# Substitutions in a nanobody designed against BolA-like protein 2

Target, BolA-like protein 2: MEPPTAEELRERLRERLQAEHVEVQDSPQLCPGSFRVLVVSGTFRGLKTLQRHRLDNEALKEELGRIHALEQRTLTPEQWEAERGSSA

Starting nanobody binder, numbered sequentially: EVQLVESGGGLVQPGGSLRLSCAASGFGFDSLVMSWVRQAPGKGLEWVATIIWVLGLTDYVDSVKGRFTISRDNAKKSLYLQMNSLRAEDTAVYYCARGGRGEISPAYRGQGTLVTVSS

In silico complex, binder last:
Amino acid sequence: MEPPTAEELRERLRERLQAEHVEVQDSPQLCPGSFRVLVVSGTFRGLKTLQRHRLDNEALKEELGRIHALEQRTLTPEQWEAERGSSA
Amino acid sequence: EVQLVESGGGLVQPGGSLRLSCAASGFGFDSLVMSWVRQAPGKGLEWVATIIWVLGLTDYVDSVKGRFTISRDNAKKSLYLQMNSLRAEDTAVYYCARGGRGEISPAYRGQGTLVTVSS
């Protein structure tokens, strides 16, 4: 079974979490099927990190069987804007 | 194509109850976060409630807390809003929508169902 593509993961996260911004980094040098994702969604407001990660995992539940490692960053739009330095 | 169809609206007296339903067709229940929003006559869209069912979490605008209950039946691909102790200010067209509070978007909601609370 082939790993999912970065585009598949990005599309799934946008669809199921209404993410306004998603970055997916495919890191095959570390391990095939390894990904780092940044997900920016208003759905994360008021949620703790563990809850946000559970949402991501549920959004990707059909793809998780083909993923060997997943590193997640989960930000609200407000947190994302602050990190981009425009509000530093 | 995803369609959301609201139903269950009507005319009720203050203090009455209604239960709104939202049925999805096609792939309409893909979103993990669903909300009810409403639009009173001549006013903008107001967020009412959100459910994140996988986390067991619900949230409500303060004006409806204790009176309204959002719920979701994933097997039936349906979202519900139980509205009790209705007041005149609850009069609005109610829409179900994909997404949470901070994402009140017209892009993915149904046609709405009218709730009129009047004596």

The structures and outcomes described here were predicted by computation, and none was tested in the laboratory.

## Mutant Asp55/Gln103

Aspartate in place of binder Leu55 (CDR2), with glutamine in place of Glu103 (CDR3), was predicted to impair binding. The leucine had rested against target Leu47, Gln51, Arg54 and Leu55, while the glutamate had hydrogen-bonded to target Ser41 and Gly42. The mutant could not be placed reliably, possibly because a carboxylate is costly to bury on that largely nonpolar patch. The starting design remained the incumbent.

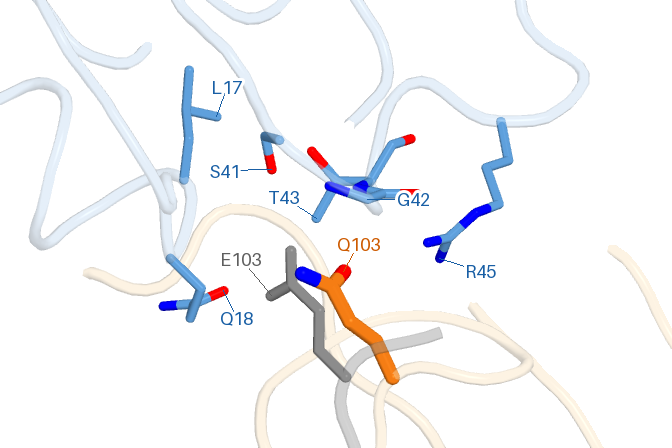
Glutamine (orange) in place of Glu103 (gray), with target residues including Ser41 and Gly42 in blue. Only one of the repeated predictions is pictured each time, with dashes for its possible hydrogen bonds; the discussion ignores those that don't recur across predictions.

## Mutant Gln30/Gln33

In CDR1, glutamine in place of both Asp30 and Val33 impaired predicted binding. Asp30 had only grazed target Arg16, whereas Val33 had packed against target Thr43. No dependable complex emerged. A long polar side chain may have fitted poorly beside Thr43, although the loss of the aspartate could also have contributed.

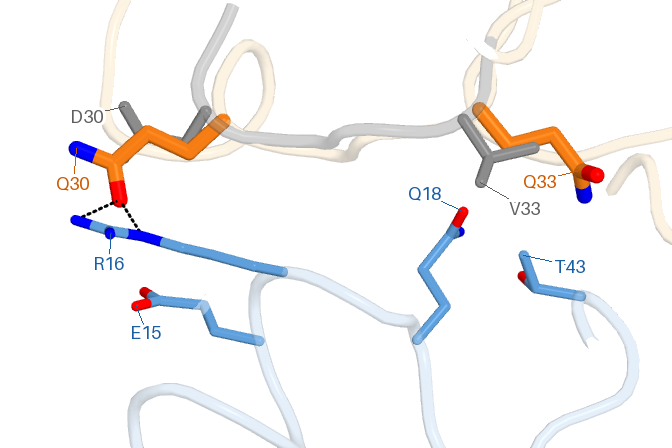
Glutamine in place of Asp30 and Val33, with target Glu15, Arg16, Gln18 and Thr43.

## Mutant Glu53/Tyr103

Glutamate in place of Trp53 (CDR2), with tyrosine in place of Glu103 (CDR3), was predicted to improve binding, and this mutant became the incumbent. The tryptophan had scarcely reached target Glu58, and Glu103 had hydrogen-bonded to target Ser41 and the Gly42 backbone. Neither new residue made a persistent contact, so the gain went unexplained, but those hydrogen bonds appeared dispensable.

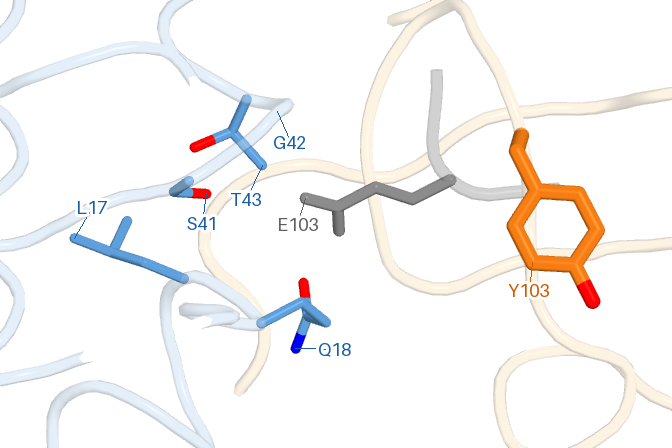
Tyrosine in place of Glu103, with target Gln18, Ser41, Gly42 and Thr43.

## Mutant Ala31/Val32

With alanine in place of Ser31 and valine in place of Leu32, both in CDR1, modelled binding was impaired. Ser31 had hydrogen-bonded to target Gln18. Leu32 had shared a backbone hydrogen bond with target Arg16 and nestled among target Leu17, Leu55, Glu58 and Ala59. In the mutant, alanine lay against Arg16 and valine merely brushed Arg16 and Gln18. Binder Val33 now reached target Leu55, suggesting that the loop had shifted.

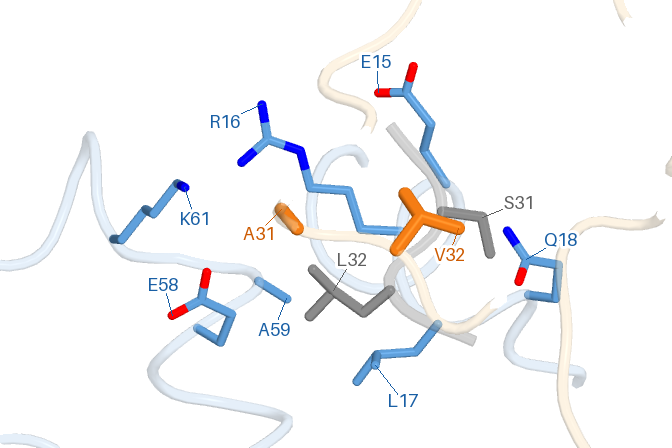
Alanine in place of Ser31 and valine in place of Leu32, with target Arg16, Leu17, Gln18 and Glu58.

## Mutant Val32/Val52

Valine in place of both Leu32 (CDR1) and Ile52 (CDR2) was predicted to impair binding severely. Both original side chains had met target Leu55, and Ile52 had also touched target Leu47. The mutant had no credible placement. Shortening two residues over the same hydrophobic surface may have left it underfilled, but their contributions could not be separated.

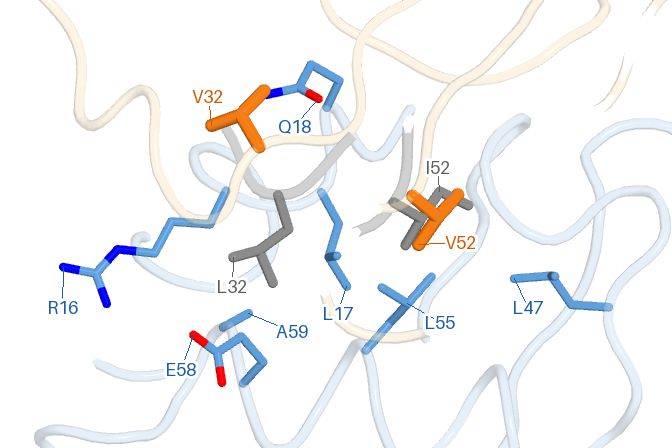
Valine in place of Leu32 and Ile52, with target Leu17, Leu47 and Leu55.

## Mutant Pro32/Ala106

Proline in place of Leu32 (CDR1) and alanine in place of Pro106 (CDR3) together impaired computed binding. Pro32 kept the leucine's packing partners but, lacking an amide hydrogen, offered one backbone donor fewer, and the bond to target Arg16 disappeared. New interactions with Arg16, a salt bridge from binder Asp30 and a hydrogen bond from Ser31, apparently did not compensate. Position 106 had no lasting contact in either form.

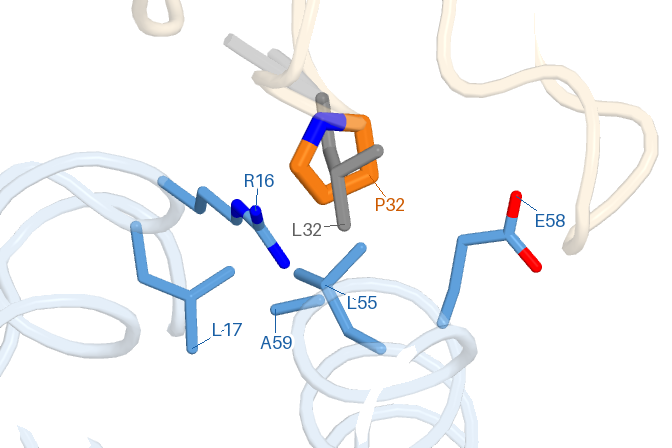
Proline in place of Leu32, with target Arg16, Leu17, Leu55, Glu58 and Ala59.

## Mutant Thr31/Leu98

Threonine in place of Ser31 (CDR1), with leucine in place of Arg98 (CDR3), was expected to impair binding greatly. In the incumbent both residues engaged target Gln18, the serine by a hydrogen bond and the arginine by packing. No trustworthy arrangement was found for the mutant. Leucine may have lacked the reach and polarity suited to this region, though threonine's added methyl could also have interfered.

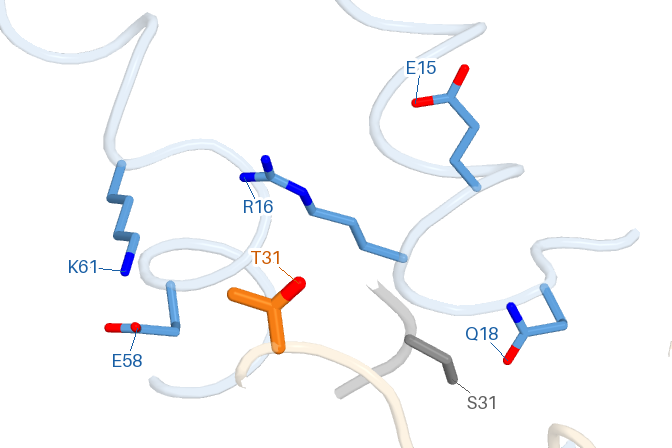
Threonine in place of Ser31, overlaid on the earlier design's pose, with target Glu15, Arg16 and Gln18.

## Mutant Gln32/Asn54

Glutamine in place of Leu32 (CDR1) and asparagine in place of Val54 (CDR2) strongly impaired predicted binding. Both aliphatic residues had leaned on target Glu58, and the Val54 backbone had hydrogen-bonded to target Arg54. The mutant's binding mode was uncertain. Polar amides probably made poor replacements for hydrocarbon against this helix, since burying them costs hydrogen bonds to water.

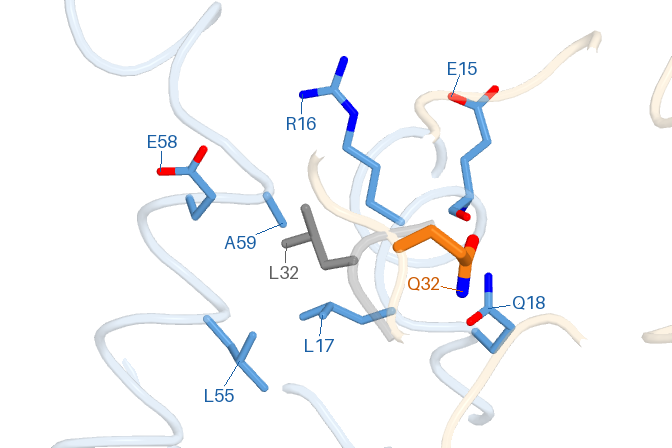
Glutamine in place of Leu32, overlaid on the earlier design's pose, with target Leu17, Leu55 and Glu58.

## Mutant Leu33/Asp57

For leucine in place of Val33 (CDR1) with aspartate in place of Leu57 (CDR2), the prediction was greatly impaired binding. Val33 had sat against target Thr43, and Leu57 had skimmed target Leu47 and Gln51. Without a reliable mutant structure, crowding at Thr43 and an unfavorable charge near Leu47 both remained plausible.

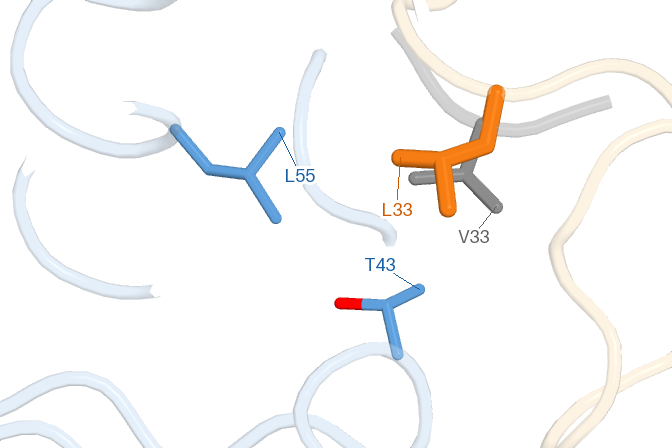
Leucine in place of Val33, with target Thr43 and Leu55.

## Mutant Asp32/Leu98

Aspartate in place of Leu32 (CDR1), with leucine in place of Arg98 (CDR3), was predicted to impair binding markedly. No convincing complex was obtained. The site lined by target Leu17, Leu55 and Ala59 would presumably resist a charged occupant, and the arginine that had packed against target Gln18 was also gone.

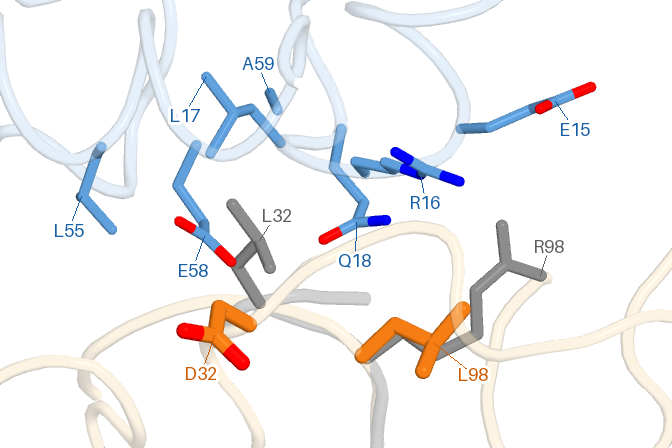
Aspartate in place of Leu32 and leucine in place of Arg98, overlaid on the earlier design's pose, with target Leu17, Gln18 and Leu55.

## Mutant Asn30/Pro31

Asparagine in place of Asp30 and proline in place of Ser31, adjacent in CDR1, impaired modelled binding. Asn30 removed a negative charge near target Glu15 and made a backbone hydrogen bond to target Arg16. Pro31, however, lost the serine's bond to target Gln18 and kept only glancing contacts. That loss, or proline's restriction of the loop, may have outweighed any electrostatic relief.

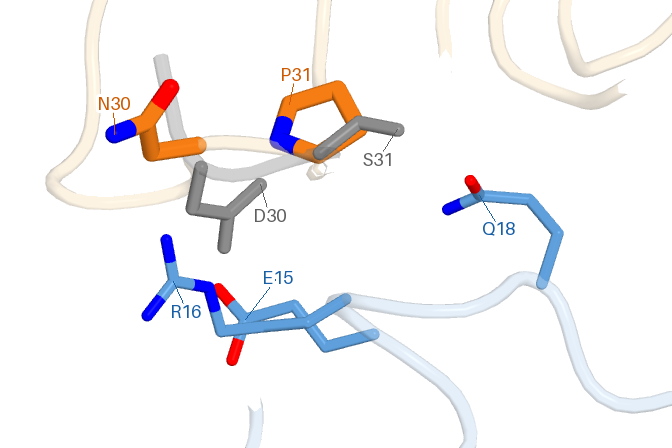
Asparagine in place of Asp30 and proline in place of Ser31, with target Glu15, Arg16 and Gln18.

## Mutant His99/His100

In CDR3, histidine in place of both Gly99 and Gly100 was predicted to impair binding severely. The Gly99 backbone had hydrogen-bonded to target Gln18, and Gly100 had lightly touched target Thr43. Neither histidine held a contact, and binder Leu55 parted from target Leu55. This stretch perhaps lacked the room or flexibility for two rings.

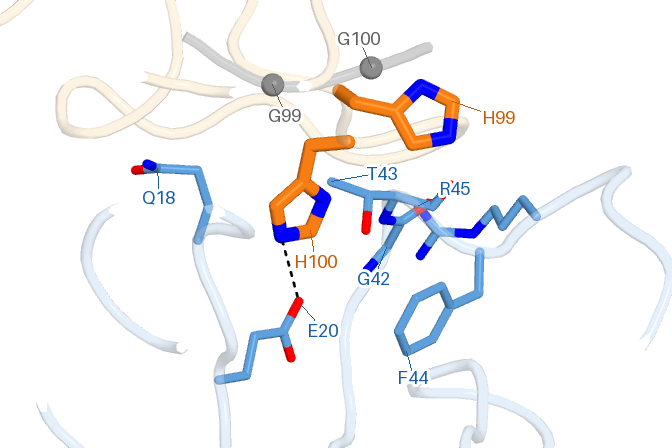
Histidine in place of Gly99 and Gly100, with target Gln18, Gly42, Thr43 and Arg45.

## Mutant Pro31/Leu99

Proline in place of Ser31 (CDR1), with leucine in place of Gly99 (CDR3), impaired computed binding. Both positions lost their hydrogen bonds to target Gln18: the proline disengaged, and the leucine only grazed Gln18 and Thr43. Binder Leu32 also left target Leu17, and the Leu55 residues of the two chains separated, suggesting wider loosening.

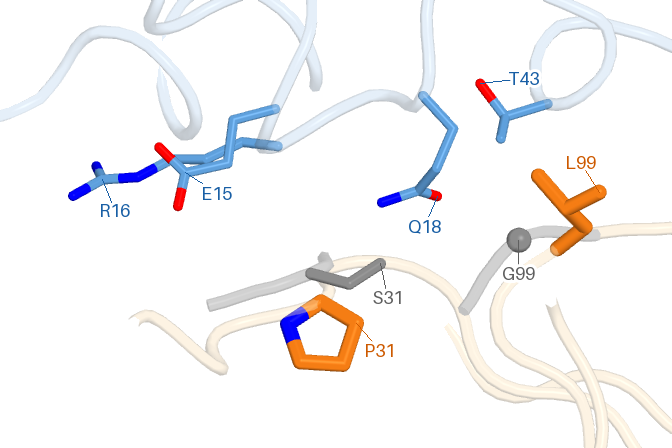
Proline in place of Ser31 and leucine in place of Gly99, with target Arg16, Gln18 and Thr43.

## Mutant Tyr55/Thr98

Tyrosine in place of binder Leu55 (CDR2) and threonine in place of Arg98 (CDR3) were expected to impair binding greatly. The mutant could not be positioned with confidence. An aromatic ring may have been too large for the leucine's site among target Leu47, Gln51, Arg54 and Leu55, or threonine too short to reach target Gln18 as arginine had.

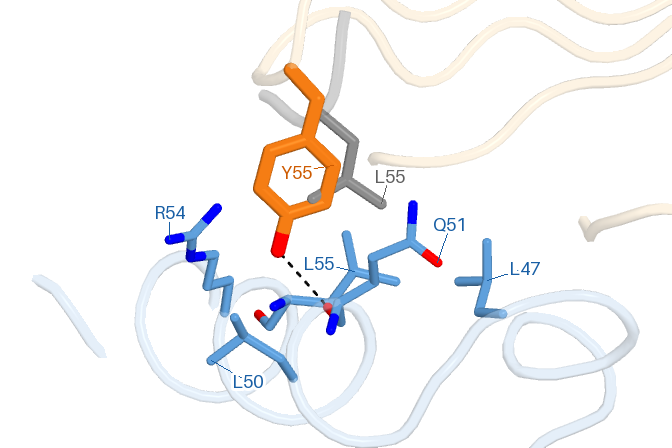
Tyrosine in place of binder Leu55, with target Leu47, Gln51, Arg54 and Leu55.

## Mutant Leu27/Val32

With leucine in place of Phe27 and valine in place of Leu32, both in CDR1, modelled binding improved, giving a new incumbent. Val32 preserved the backbone hydrogen bond to target Arg16 and all of Leu32's packing, and also rested against Arg16. Leu27 just reached target Glu15, whereas the phenylalanine had made no stable contact. Because Val32 had fared poorly with other partners, Leu27 may have helped the loop settle, although neither substitution was tried alone.

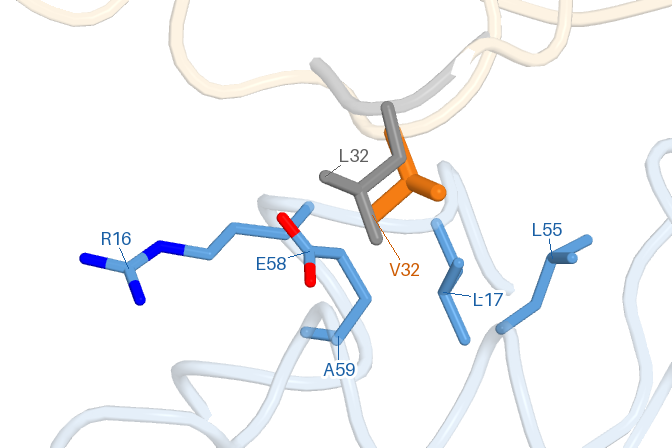
Valine in place of Leu32, with target Arg16, Leu17, Leu55, Glu58 and Ala59.

## Mutant Trp102/Met103

Tryptophan in place of Gly102 and methionine in place of Tyr103, in CDR3, were predicted to impair binding strongly. The original residues had only brushed target Arg45. Methionine now packed there and tryptophan lay against target Gly46 and Lys48, but binder Val33 lost target Thr43. The added bulk may have gained peripheral contacts at the expense of the central fit.

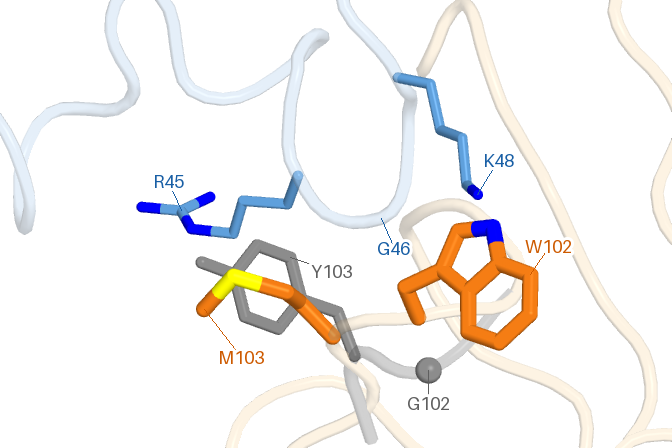
Tryptophan in place of Gly102 and methionine in place of Tyr103, with the old binder overlaid on the new pose and target Arg45, Gly46 and Lys48 shown.

## Mutant Ala31/Ala100

Alanine in place of both Ser31 (CDR1) and Gly100 (CDR3) improved computed binding, and the mutant became the incumbent. Ala31 gave up the hydrogen bond to target Gln18, while Ala100, like the glycine, scarcely met target Thr43. Binder Tyr103, however, now packed against Gln18 and hydrogen-bonded to the backbones of target Gln18 and Gly42. The benefit was plausibly indirect, arising from better seating of this tyrosine.

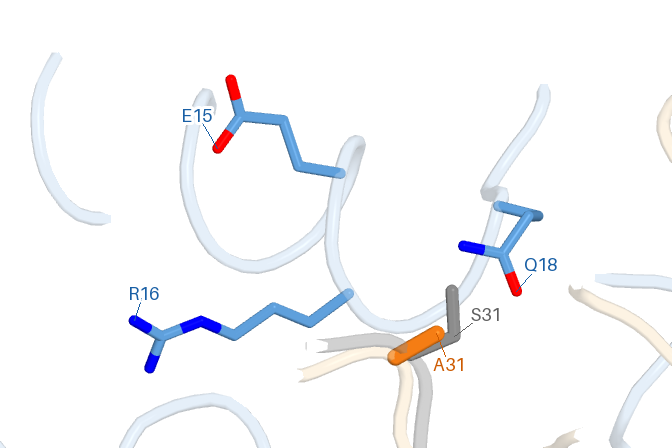
Alanine in place of Ser31, with target Glu15, Arg16 and Gln18.

## Mutant Ser31/Val55

Serine in place of Ala31 (CDR1), with valine in place of binder Leu55 (CDR2), was predicted to impair binding severely. Serine regained its bond to target Gln18 while binder Tyr103 lost its hold there, suggesting competition for that residue. Valine still touched target Gln51 and Leu55 but no longer Leu47 or Arg54, and was probably too short to span the patch.

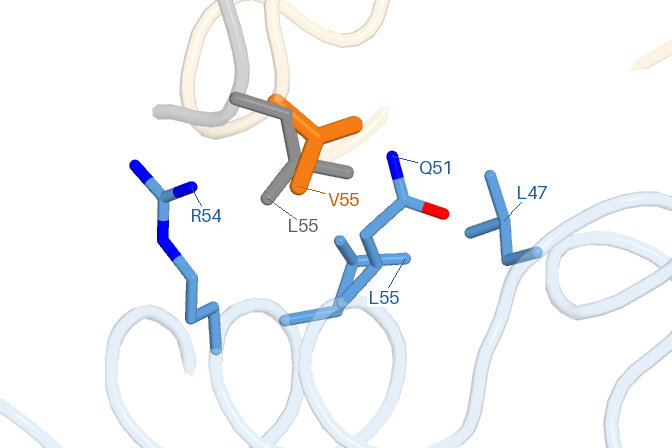
Valine in place of binder Leu55, with target Leu47, Gln51, Arg54 and Leu55.

## The retained substitutions

The best design carried Leu27, Ala31, Val32, Glu53, Ala100 and Tyr103, which together were predicted to improve binding greatly over the start. Ala31 and Val32 had been unfavorable as a pair in an earlier background, so their value appeared to depend on the surrounding loops.

Final nanobody: EVQLVESGGGLVQPGGSLRLSCAASGLGFDAVVMSWVRQAPGKGLEWVATIIEVLGLTDYVDSVKGRFTISRDNAKKSLYLQMNSLRAEDTAVYYCARGARGYISPAYRGQGTLVTVSS

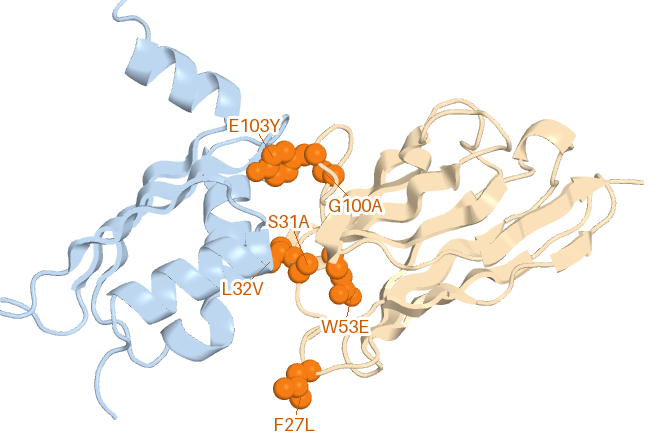
The final complex, with the target in pale blue, the binder in pale orange and side chains differing from the start as orange spheres.

## What the predictions favored

The predictions favored aliphatic side chains of matched size around target Leu55. Binder position 32 accepted leucine or, in a suitable background, valine, lying among target Leu17, Leu55, Glu58 and Ala59 with its backbone bonded to Arg16. In CDR2, binder Ile52, Val54 and Leu55 covered the target helix bearing Gln51, Arg54 and Glu58, with the leucine extending to target Leu47. Binder Val33 rested on target Thr43.

Around this core, the favored contacts were more polar. Binder Asp30 formed a salt bridge with target Arg16, Arg98 lay against target Gln18, and the Gly102 backbone bonded to target Arg45. With alanines at binder positions 31 and 100, Tyr103 supplied both aromatic packing and hydrogen bonds to target Gln18, Glu20 and Gly42.

The predictions disfavored mutants with polar or charged residues at the aliphatic positions, tyrosine or valine at binder position 55, proline at 31 or 32, bulky residues at 99, 100 or 102, or a replacement for Arg98. Because every mutant combined two substitutions, these preferences remained inferences about individual positions.